# Side-chain changes in a nanobody against a Paenibacillus FIMAH domain-containing protein

The starting design was a 116-residue nanobody modelled against a helical surface of a FIMAH domain-containing protein from Paenibacillus. Every structure here was computed, and every statement about binding comes from a prediction rather than a measurement.

Target sequence: MNDGSANPVSKTFRFQVTTDPGSIQNLMARYTAAGDLGGPLVPQLTNALKQAQHQRDNGKSDQAVKHLRDFVKHLNNDALGGHVKDSVKAALNADAEFLIRAWRAGAE

Starting nanobody: QVQLQESGGGLVQAGGSLRLSCAASGNIFSNYVIGWYRQAPGKEREFVAGIDSEGTMYADSVKGRFTISRDNAKNTVYLQMNSLKPEDTAVYYCAAVSIKFMNRYWGQGTQVTVSS

Co-folded model of the target and the binder:
């Protein structure tokens, strides 16, 4: 039993620690390994995350948000829906929208 | 690039145990999700178990019976399979998913046959 480490609720820990493009990509790798995410959706989502991080690192938060919106657009493209489980799509949408809101607040 | 080699497969009676090993040739420990998959005749390849720096994952059909583990010093991932059933009969594959590039590298597979 791990009493010295703060692990109170997975949701709370996740919101405090993990919402950036890197944490989203780590989750995508787990989903891909499990077969819950695949096909041409993977490179589209991965590229959008890379571009978002790159723009953010260069101080261009408005451009970074635009790339996160591309991520959301690809994720919700009905033509690609067969490459992602519904529960995974919902989780990735939530993370991306949270990050968009966080980065827009910092840009303003 | 990583190369993966499975070993430890064989013929075993129902209720028995086997341990599969997946030896990796590259430095993969913090940059990959490592997993075991299986393919029975006439079926699609399915996920069995996975491990990364954050923990382990299991398919529902093997929870409580199979345990995935990793020996970083030996660059090897293990699948301990207990309470084996005939429906576990399959070719078992090891795979590594690169977190950075999101591509997957497959081993060659090892046959597990569980007789009733």
């Amino acid at each position: 039993m791990n009493d010295g480490s703060a692990n109170p609720v997975s949701k709370t820990f996740r919101f405090q620690v993990t919402t950036d493009p890197g944490s989203i990509q780590n989750l995508m790798a787990r989903y891909t390994a499990a077969g819950d995410l695949g096909g041409p959706l993977v490179p589209q989502l991965t590229n959008a995350l890379k571009q978002a991080q790159h723009q953010r690192d260069n101080g261009k938060s408005d451009q970074a948000v635009k790339h996160l919106r591309d991520f959301v657009k690809h994720l919700n493209n009905d033509a690609l829906g067969g490459h992602v489980k519904d529960s995974v799509k919902a989780a990735l949408n939530a993370d991306a929208e949270f990050l968009i809101r966080a980065w827009r607040a910092g840009a303003e | 690039q990583v190369q993966l080699q499975e070993s430890g497969g064989g013929l075993v009676q129902a209720g028995g145990s086997l341990r599969l090993s997946c030896a990796a040739s590259g430095n993969i420990f913090s940059n990959y999700v490592i997993g075991w998959y299986r393919q029975a005749p006439g079926k699609e390849r399915e996920f069995v178990a996975g491990i990364d720096s954050e923990g382990t994952m299991y398919a529902d059909s093997v929870k409580g019976r199979f345990t995935i583990s990793r020996d970083n010093a030996k660059n090897t991932v293990y699948l301990q399979m207990n309470s084996l059933k005939p429906e576990d009969t399959a070719v078992y594959y090891c795979a590594a998913v690169s977190i950075k590039f999101m591509n997957r590298y497959w081993g060659q597979g090892t046959q597990v046959t569980v007789s009733s």

Numbering runs sequentially along each chain, without an antibody scheme. The binder's Val33 in CDR1 lay against target Ala29, Arg30 and Ala33, while framework residues Tyr37 and Phe47 and CDR3's Val97 gathered around that same Ala33. In CDR2, Asp52 and Met57 met target Arg30. Further along CDR3, Ile99, Lys100, Met102 and Arg104 covered a patch that included target Gln25, Met28, Thr32 and Val42.

Each design was compared with the parent sequence, meaning the best one up to that point.

## Arg104Tyr

Binder Arg104 donated a hydrogen bond to the backbone of target Thr32. Scored against the target, the Arg104Tyr variant showed a large loss in predicted affinity. No reliable pose emerged, and the change was dropped. Tyrosine's rigid ring probably could not place a donor where the long, flexible arginine had.

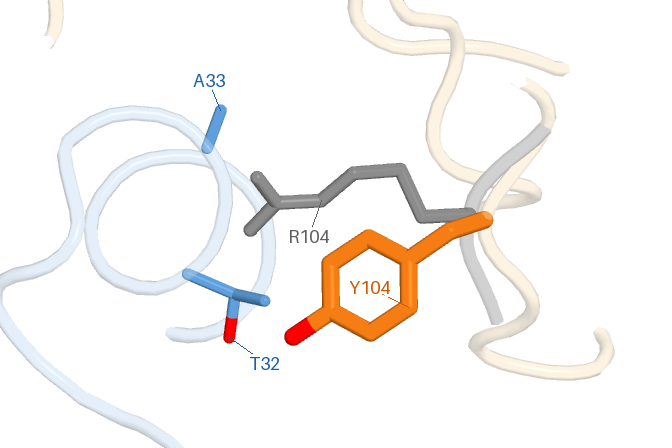
Arg104Tyr laid onto the parent's pose, with the old side chain gray, the new one orange, and target Thr32 and Ala33 blue. Throughout, dashed lines are the polar contacts of just the one model drawn; the text follows the consensus of the predictions, so the two can differ.

## Val33Leu/Asp52Asn/Lys100Gly/Arg104Ile

In the parent sequence, Val33 touched target Ala29, Arg30 and Ala33, and Asp52 formed a salt bridge with that arginine. Binder Lys100 and Arg104 hydrogen-bonded to target Gln25 and Thr32, respectively. The variant was predicted to bind the target far worse, and it could not be placed with confidence. Losing both the salt bridge and the arginine's hydrogen bond was a plausible cause, though no single change could be blamed.

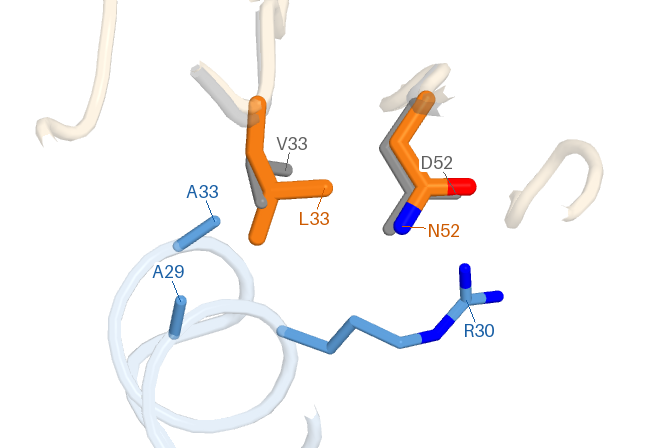
Val33Leu and Asp52Asn overlaid on the parent's pose beside target Ala29, Arg30 and Ala33.

## Val33Ile/Asp52Leu/Gly55Asp/Arg104Gly

This design again replaced the binder's Val33 and Asp52, both against target Arg30, and Arg104, at target Thr32. It also changed Gly55, which only grazed target Arg30. Put simply, the set was expected to make the binder stick far less tightly. The model gave no dependable arrangement. Leucine cannot form a salt bridge and glycine has no side chain to donate a hydrogen bond, so the same polar links may have been at fault.

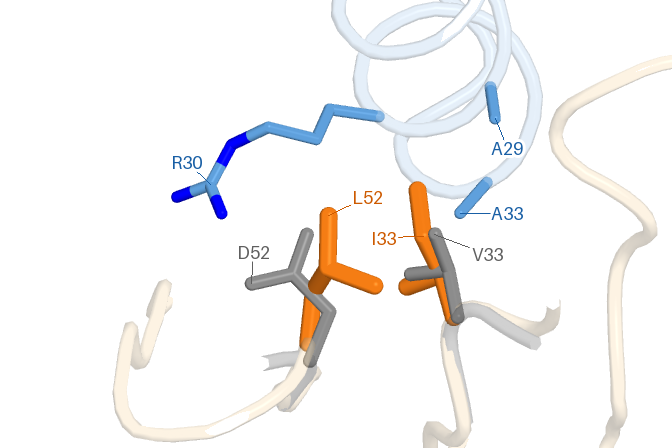
Val33Ile and Asp52Leu on the parent's pose, with target Ala29, Arg30 and Ala33.

## Val33Ala/Asp52Arg/Val97Pro/Arg104Asn

Binder Val33 and Val97 both rested on target Ala33, while Asp52 and Arg104 held target Arg30 and Thr32. With these changes, the binder's modelled grip was much weaker, and its position was uncertain. An arginine at 52 would face another positive charge, and proline could distort the base of CDR3, but these effects were not separated. The starting design remained the parent sequence.

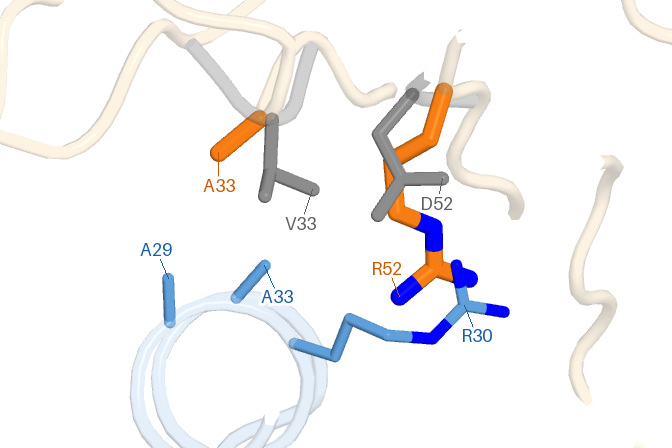
Asp52Arg and Val33Ala superimposed on the parent's pose near target Ala29, Arg30 and Ala33.

## Lys100Glu

Binder Lys100 used its backbone to hydrogen-bond with target Gln25. Assessed against the target, Lys100Glu gave a gain in predicted affinity and was carried forward.

Glutamate kept the backbone bond. The pose shifted, bringing binder Glu54 against target Arg30 and binder Val97 against target Ala29. A negative charge may have suited the surroundings better than a positive one, although the new contacts arose elsewhere and the side chain's role was unclear.

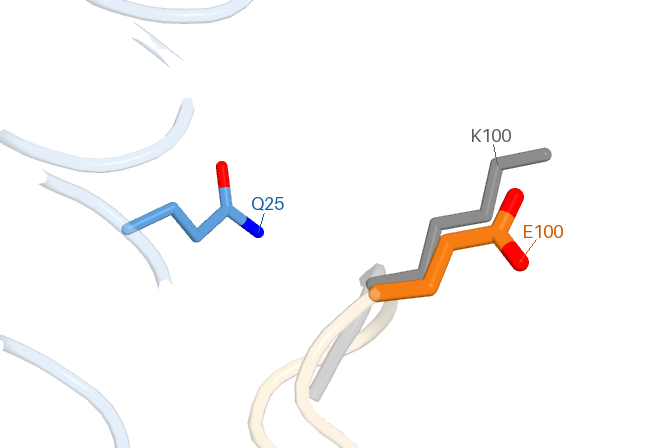
Lys100Glu beside target Gln25.

## Val33Tyr

Binder Val33 sat over target Ala29, Arg30 and Ala33. The Val33Tyr variant was computed to bind far worse and yielded no trustworthy complex. Alanines let a partner come very close to a helix, so a space that fitted valine probably had no room for an aromatic ring.

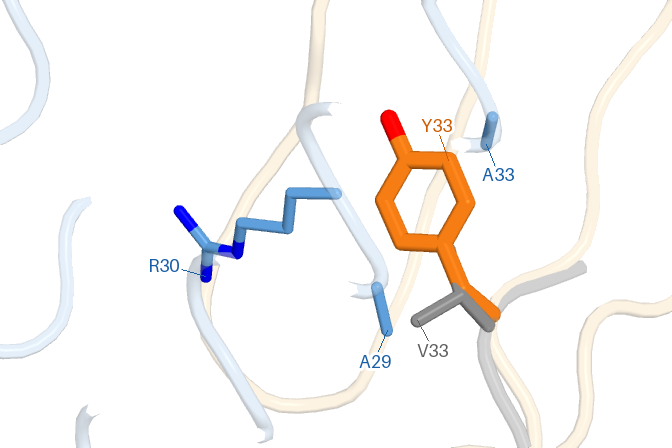
Val33Tyr with target Ala29, Arg30 and Ala33.

## Val33Ile/Thr56Ser/Met57Ile/Ile99Leu

Besides Val33 on the target's alanines, this design changed Thr56, whose backbone paired with that of target Thr12, and Met57, which touched target Phe13 and Arg30. Binder Ile99 lay on target Asn26 and Ala29 and made a backbone hydrogen bond to target Gln25.

In short, the changes were predicted to make the binder stick much less tightly, with no convincing pose. Each swap was chemically mild, which suggests that side-chain shape mattered somewhere in the group.

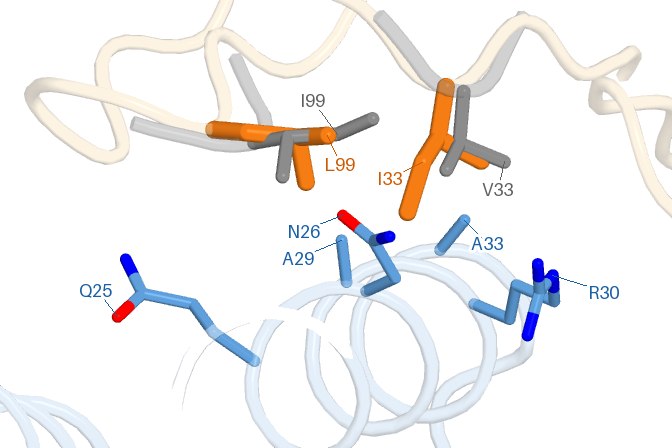
Val33Ile and Ile99Leu laid onto the parent's pose, with target Gln25, Asn26, Ala29, Arg30 and Ala33.

## Asp52Glu

Binder Asp52 pressed against target Arg30 and formed a salt bridge with it. With Asp52Glu, the binder was expected to grip the target far worse, and the model could not settle on a placement. Because the charge was unchanged, geometry was the likely problem: an extra methylene may have pushed the carboxylate out of position or crowded its neighbours.

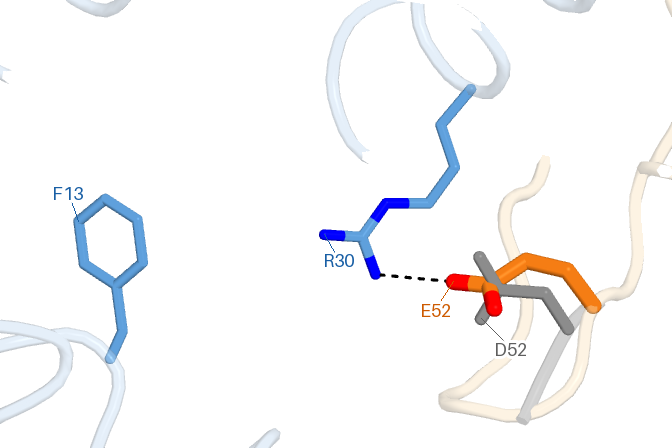
Asp52Glu near target Phe13 and Arg30.

## Tyr58Trp

Binder Tyr58 in CDR2 had no consistent contact with the target. The Tyr58Trp variant showed essentially no change in computed affinity and was not kept. The larger ring reached target Ser10, while binder Glu54 lost its contact with target Arg30. These differences may have cancelled, or neither may have mattered much.

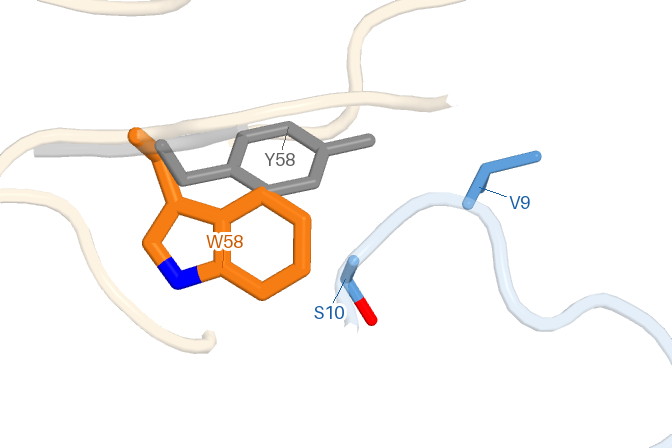
Tyr58Trp alongside target Val9 and Ser10.

## Glu54Arg/Gly55Ala/Thr56Tyr/Val97Pro

In CDR2, Glu54 leaned on target Arg30, Gly55 brushed target Phe13, and Thr56 shared a backbone hydrogen bond with target Thr12. Binder Val97 covered target Ala29, Thr32 and Ala33. This variant was predicted to bind far worse and had no credible pose. Proline removes a backbone hydrogen-bond donor and could have disturbed the strand leading into CDR3, but the CDR2 changes might also have been responsible.

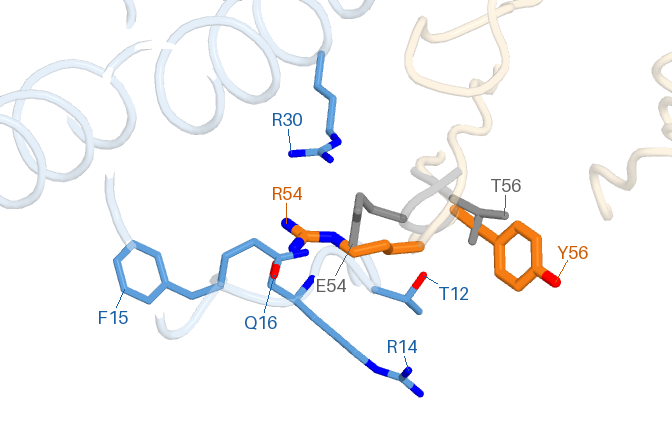
Thr56Tyr and Glu54Arg overlaid on the parent's pose, with target Thr12, Arg14, Phe15, Gln16 and Arg30.

## Met57Asp

Binder Met57 lay against target Phe13 and Arg30. Put simply, Met57Asp made the binder stick less tightly in the prediction. Aspartate still touched target Phe13 but lost Arg30, while binder Met102 picked up target Gln25.

An acid near an arginine does not guarantee a salt bridge. This position seemed to need a larger, nonpolar side chain that could lie along the arginine.

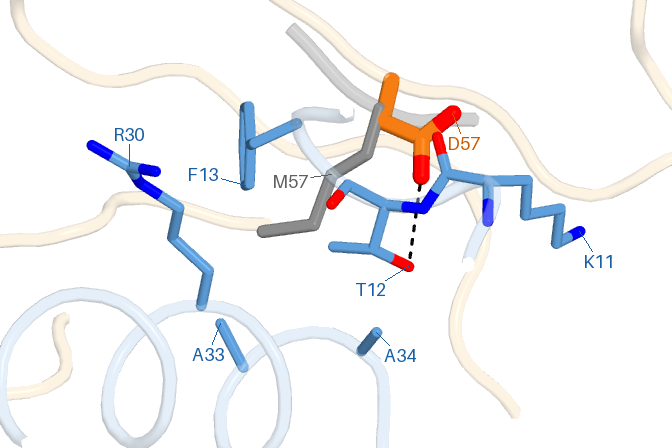
Met57Asp among target Lys11, Thr12, Phe13, Arg30, Ala33 and Ala34.

## Glu100Ser

Binder Glu100 made a backbone hydrogen bond to target Gln25. With Glu100Ser, the modelled grip was weaker, so glutamate stayed. Serine's backbone bonded to target Lys50 instead, binder Met102 gained target Thr32, and binder Val97 lost target Ala29. With that lysine nearby, electrostatics could explain why glutamate did better here than either serine or lysine.

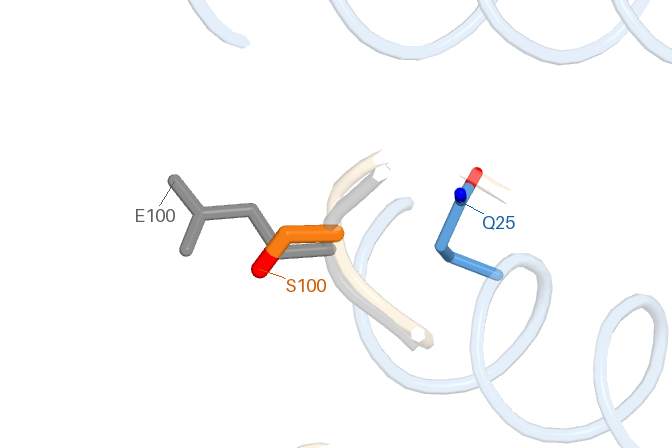
Glu100Ser next to target Gln25.

## Asn103Thr

Binder Asn103 in CDR3 made no lasting contact with the target. Scored against the target, Asn103Thr brought a large loss in predicted affinity. Threonine made no regular contact either, but the pose moved. Direct contacts did not explain the result; the branched side chain may have altered the loop's shape.

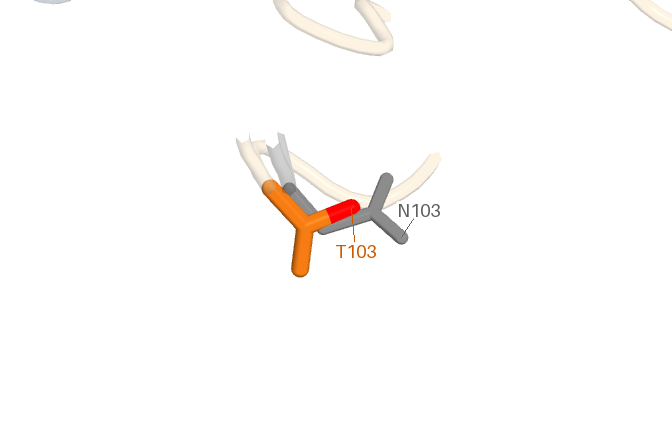
Asn103Thr, with no target residue close enough to be drawn.

## Arg104Asn

Binder Arg104 still hydrogen-bonded to the backbone of target Thr32. The Arg104Asn variant was computed to bind far worse, and no well-defined complex resulted. Asparagine can donate hydrogen bonds but is much shorter and uncharged. Together with the tyrosine result, this pointed to a need for arginine's reach, its charged tip, or both.

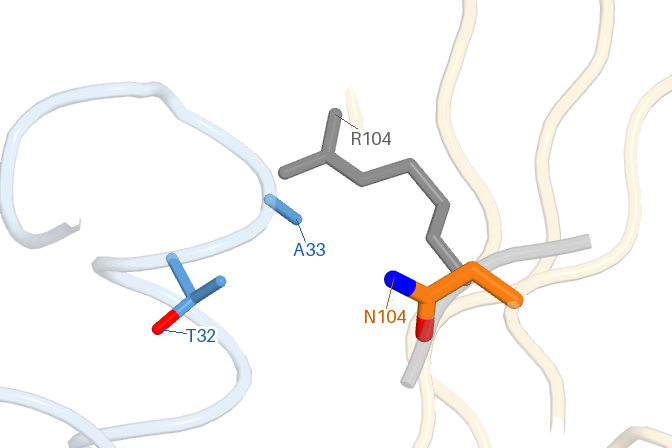
Arg104Asn placed on the parent's pose by target Thr32 and Ala33.

## Met102Leu

Binder Met102 reached into a largely nonpolar patch formed by target Met28, Ala29, Val42 and Thr46. In plain terms, Met102Leu was predicted to make the binder stick more tightly, and it joined Lys100Glu in the parent sequence.

The pose shifted, and leucine kept target Met28, Ala29 and Val42 while giving up Thr46. It may have fitted the patch more snugly, or lost less freedom on burial than the flexible methionine.

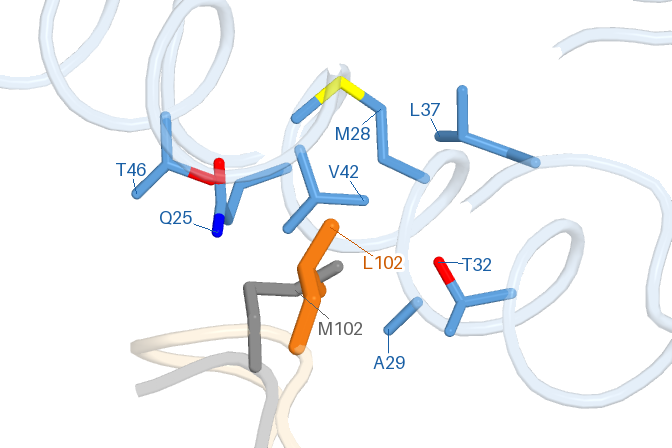
Met102Leu with target Gln25, Met28, Ala29, Thr32, Leu37, Val42 and Thr46.

## Glu54Phe/Glu100Arg/Phe101Leu/Leu102Arg

In the new parent sequence, Glu54 formed a salt bridge with target Arg30, Glu100 kept its backbone bond to target Gln25, and Phe101 rested on target Lys50. Binder Leu102 occupied the nonpolar patch. With these changes, the binder was expected to grip far worse, and its placement was unreliable. Burying a charge at 102 and putting arginine near target Lys50 were both plausible penalties, though neither was tested alone.

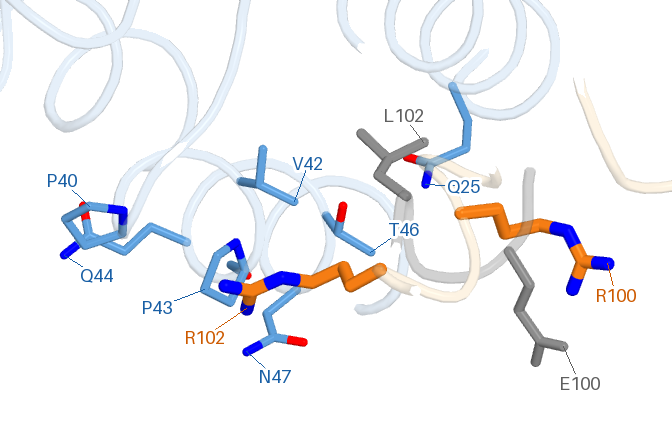
Leu102Arg and Glu100Arg laid onto the parent's pose, with target Gln25, Pro40, Val42, Pro43, Gln44, Thr46 and Asn47.

## Ser30Asn/Glu54Arg/Met57Phe/Ser98Leu

Binder Ser30 and Ser98 had no persistent target contacts, whereas Glu54 paired its charge with target Arg30 and Met57 lay against that residue. Evaluated against the target, this variant showed a gain in predicted affinity, and all its changes were kept.

Binder Phe57 maintained the contact with target Arg30, while Arg54 only skimmed target Asn26 and Arg30. Binder Asn30 and Leu98 found no steady partners, but Glu100 gained a salt bridge with target Lys50. That bridge, or an aromatic ring against the arginine, could have helped, although no individual change could be credited. The salt bridge from position 54 appeared dispensable in this combination.

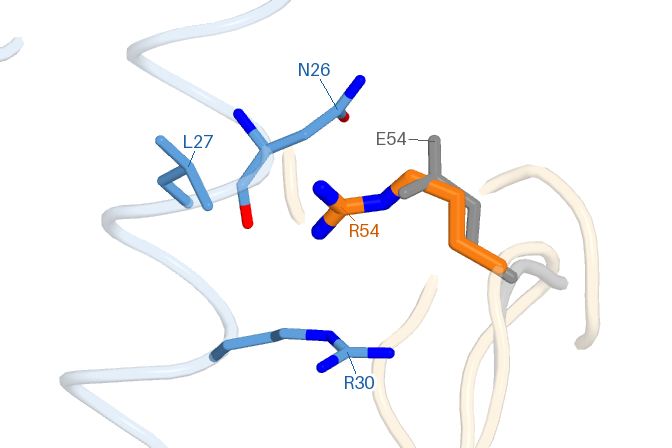
Glu54Arg near target Asn26, Leu27 and Arg30.

## Arg54Leu/Phe57Val/Val97Leu/Arg104Lys

Binder Arg54 lightly touched target Asn26 and Arg30, and Phe57 lay on the latter. Binder Val97 covered target Ala29, Thr32 and Ala33, while Arg104 bonded to that threonine's backbone. The variant was predicted to bind much worse, gave no reliable pose and was discarded. Less coverage at 57, crowding at 97 and lysine's different hydrogen-bond geometry at 104 were all possible causes.

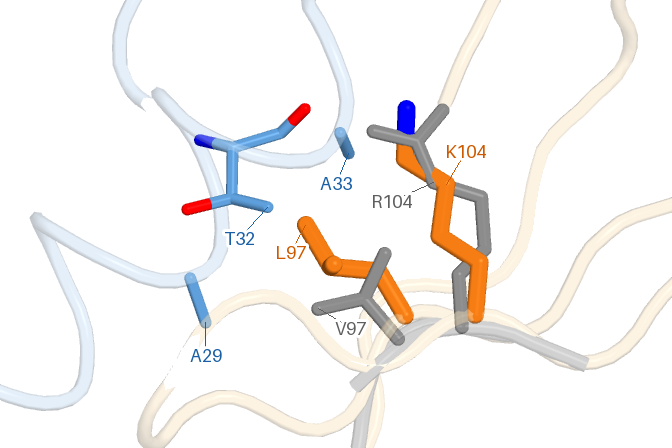
Val97Leu and Arg104Lys superimposed on the parent's pose, with target Ala29, Thr32 and Ala33.

## The resulting design

The best design was Ser30Asn/Glu54Arg/Met57Phe/Ser98Leu/Lys100Glu/Met102Leu. It was predicted to bind far better than the start, and its interface was modelled with confidence.

Final nanobody: QVQLQESGGGLVQAGGSLRLSCAASGNIFNNYVIGWYRQAPGKEREFVAGIDSRGTFYADSVKGRFTISRDNAKNTVYLQMNSLKPEDTAVYYCAAVLIEFLNRYWGQGTQVTVSS

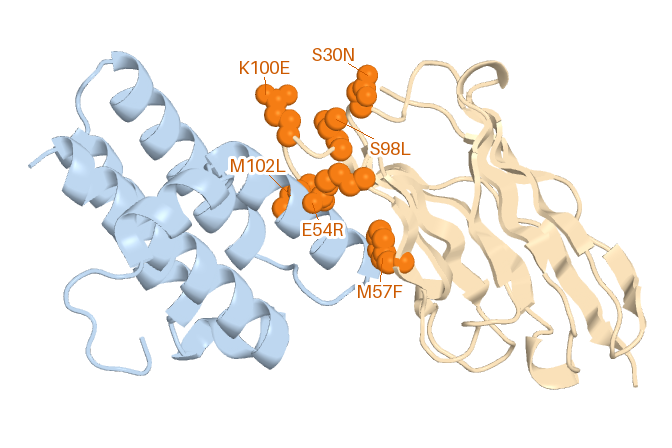
The whole final complex, with the target pale blue, the binder pale orange and the side chains that differ from the start as orange spheres.

## What this target wants from a binder

The predictions favored a close, compact fit over target Ala29 and Ala33, supplied by binder Val33 and Val97 alongside Tyr37 and Phe47, a framework pair that was never varied. Around that core they favored aspartate at binder position 52 for target Arg30, and arginine at 104 for the backbone of target Thr32.

They also favored a sizeable nonpolar side chain at binder position 57, either methionine or phenylalanine, and leucine at 102 for the patch around target Met28 and Val42. Glutamate did best at 100, near target Lys50, with its backbone and that of binder Ile99 holding target Gln25.

The single changes argued against a bulky ring at binder position 33, a longer acid at 52, aspartate at 57, and tyrosine or asparagine at 104. Proline at 97 and arginine at 102 were suspect but appeared only in combinations. Binder Asn103 was also worth keeping, since threonine there sharply reduced predicted binding even though neither residue steadily touched the target.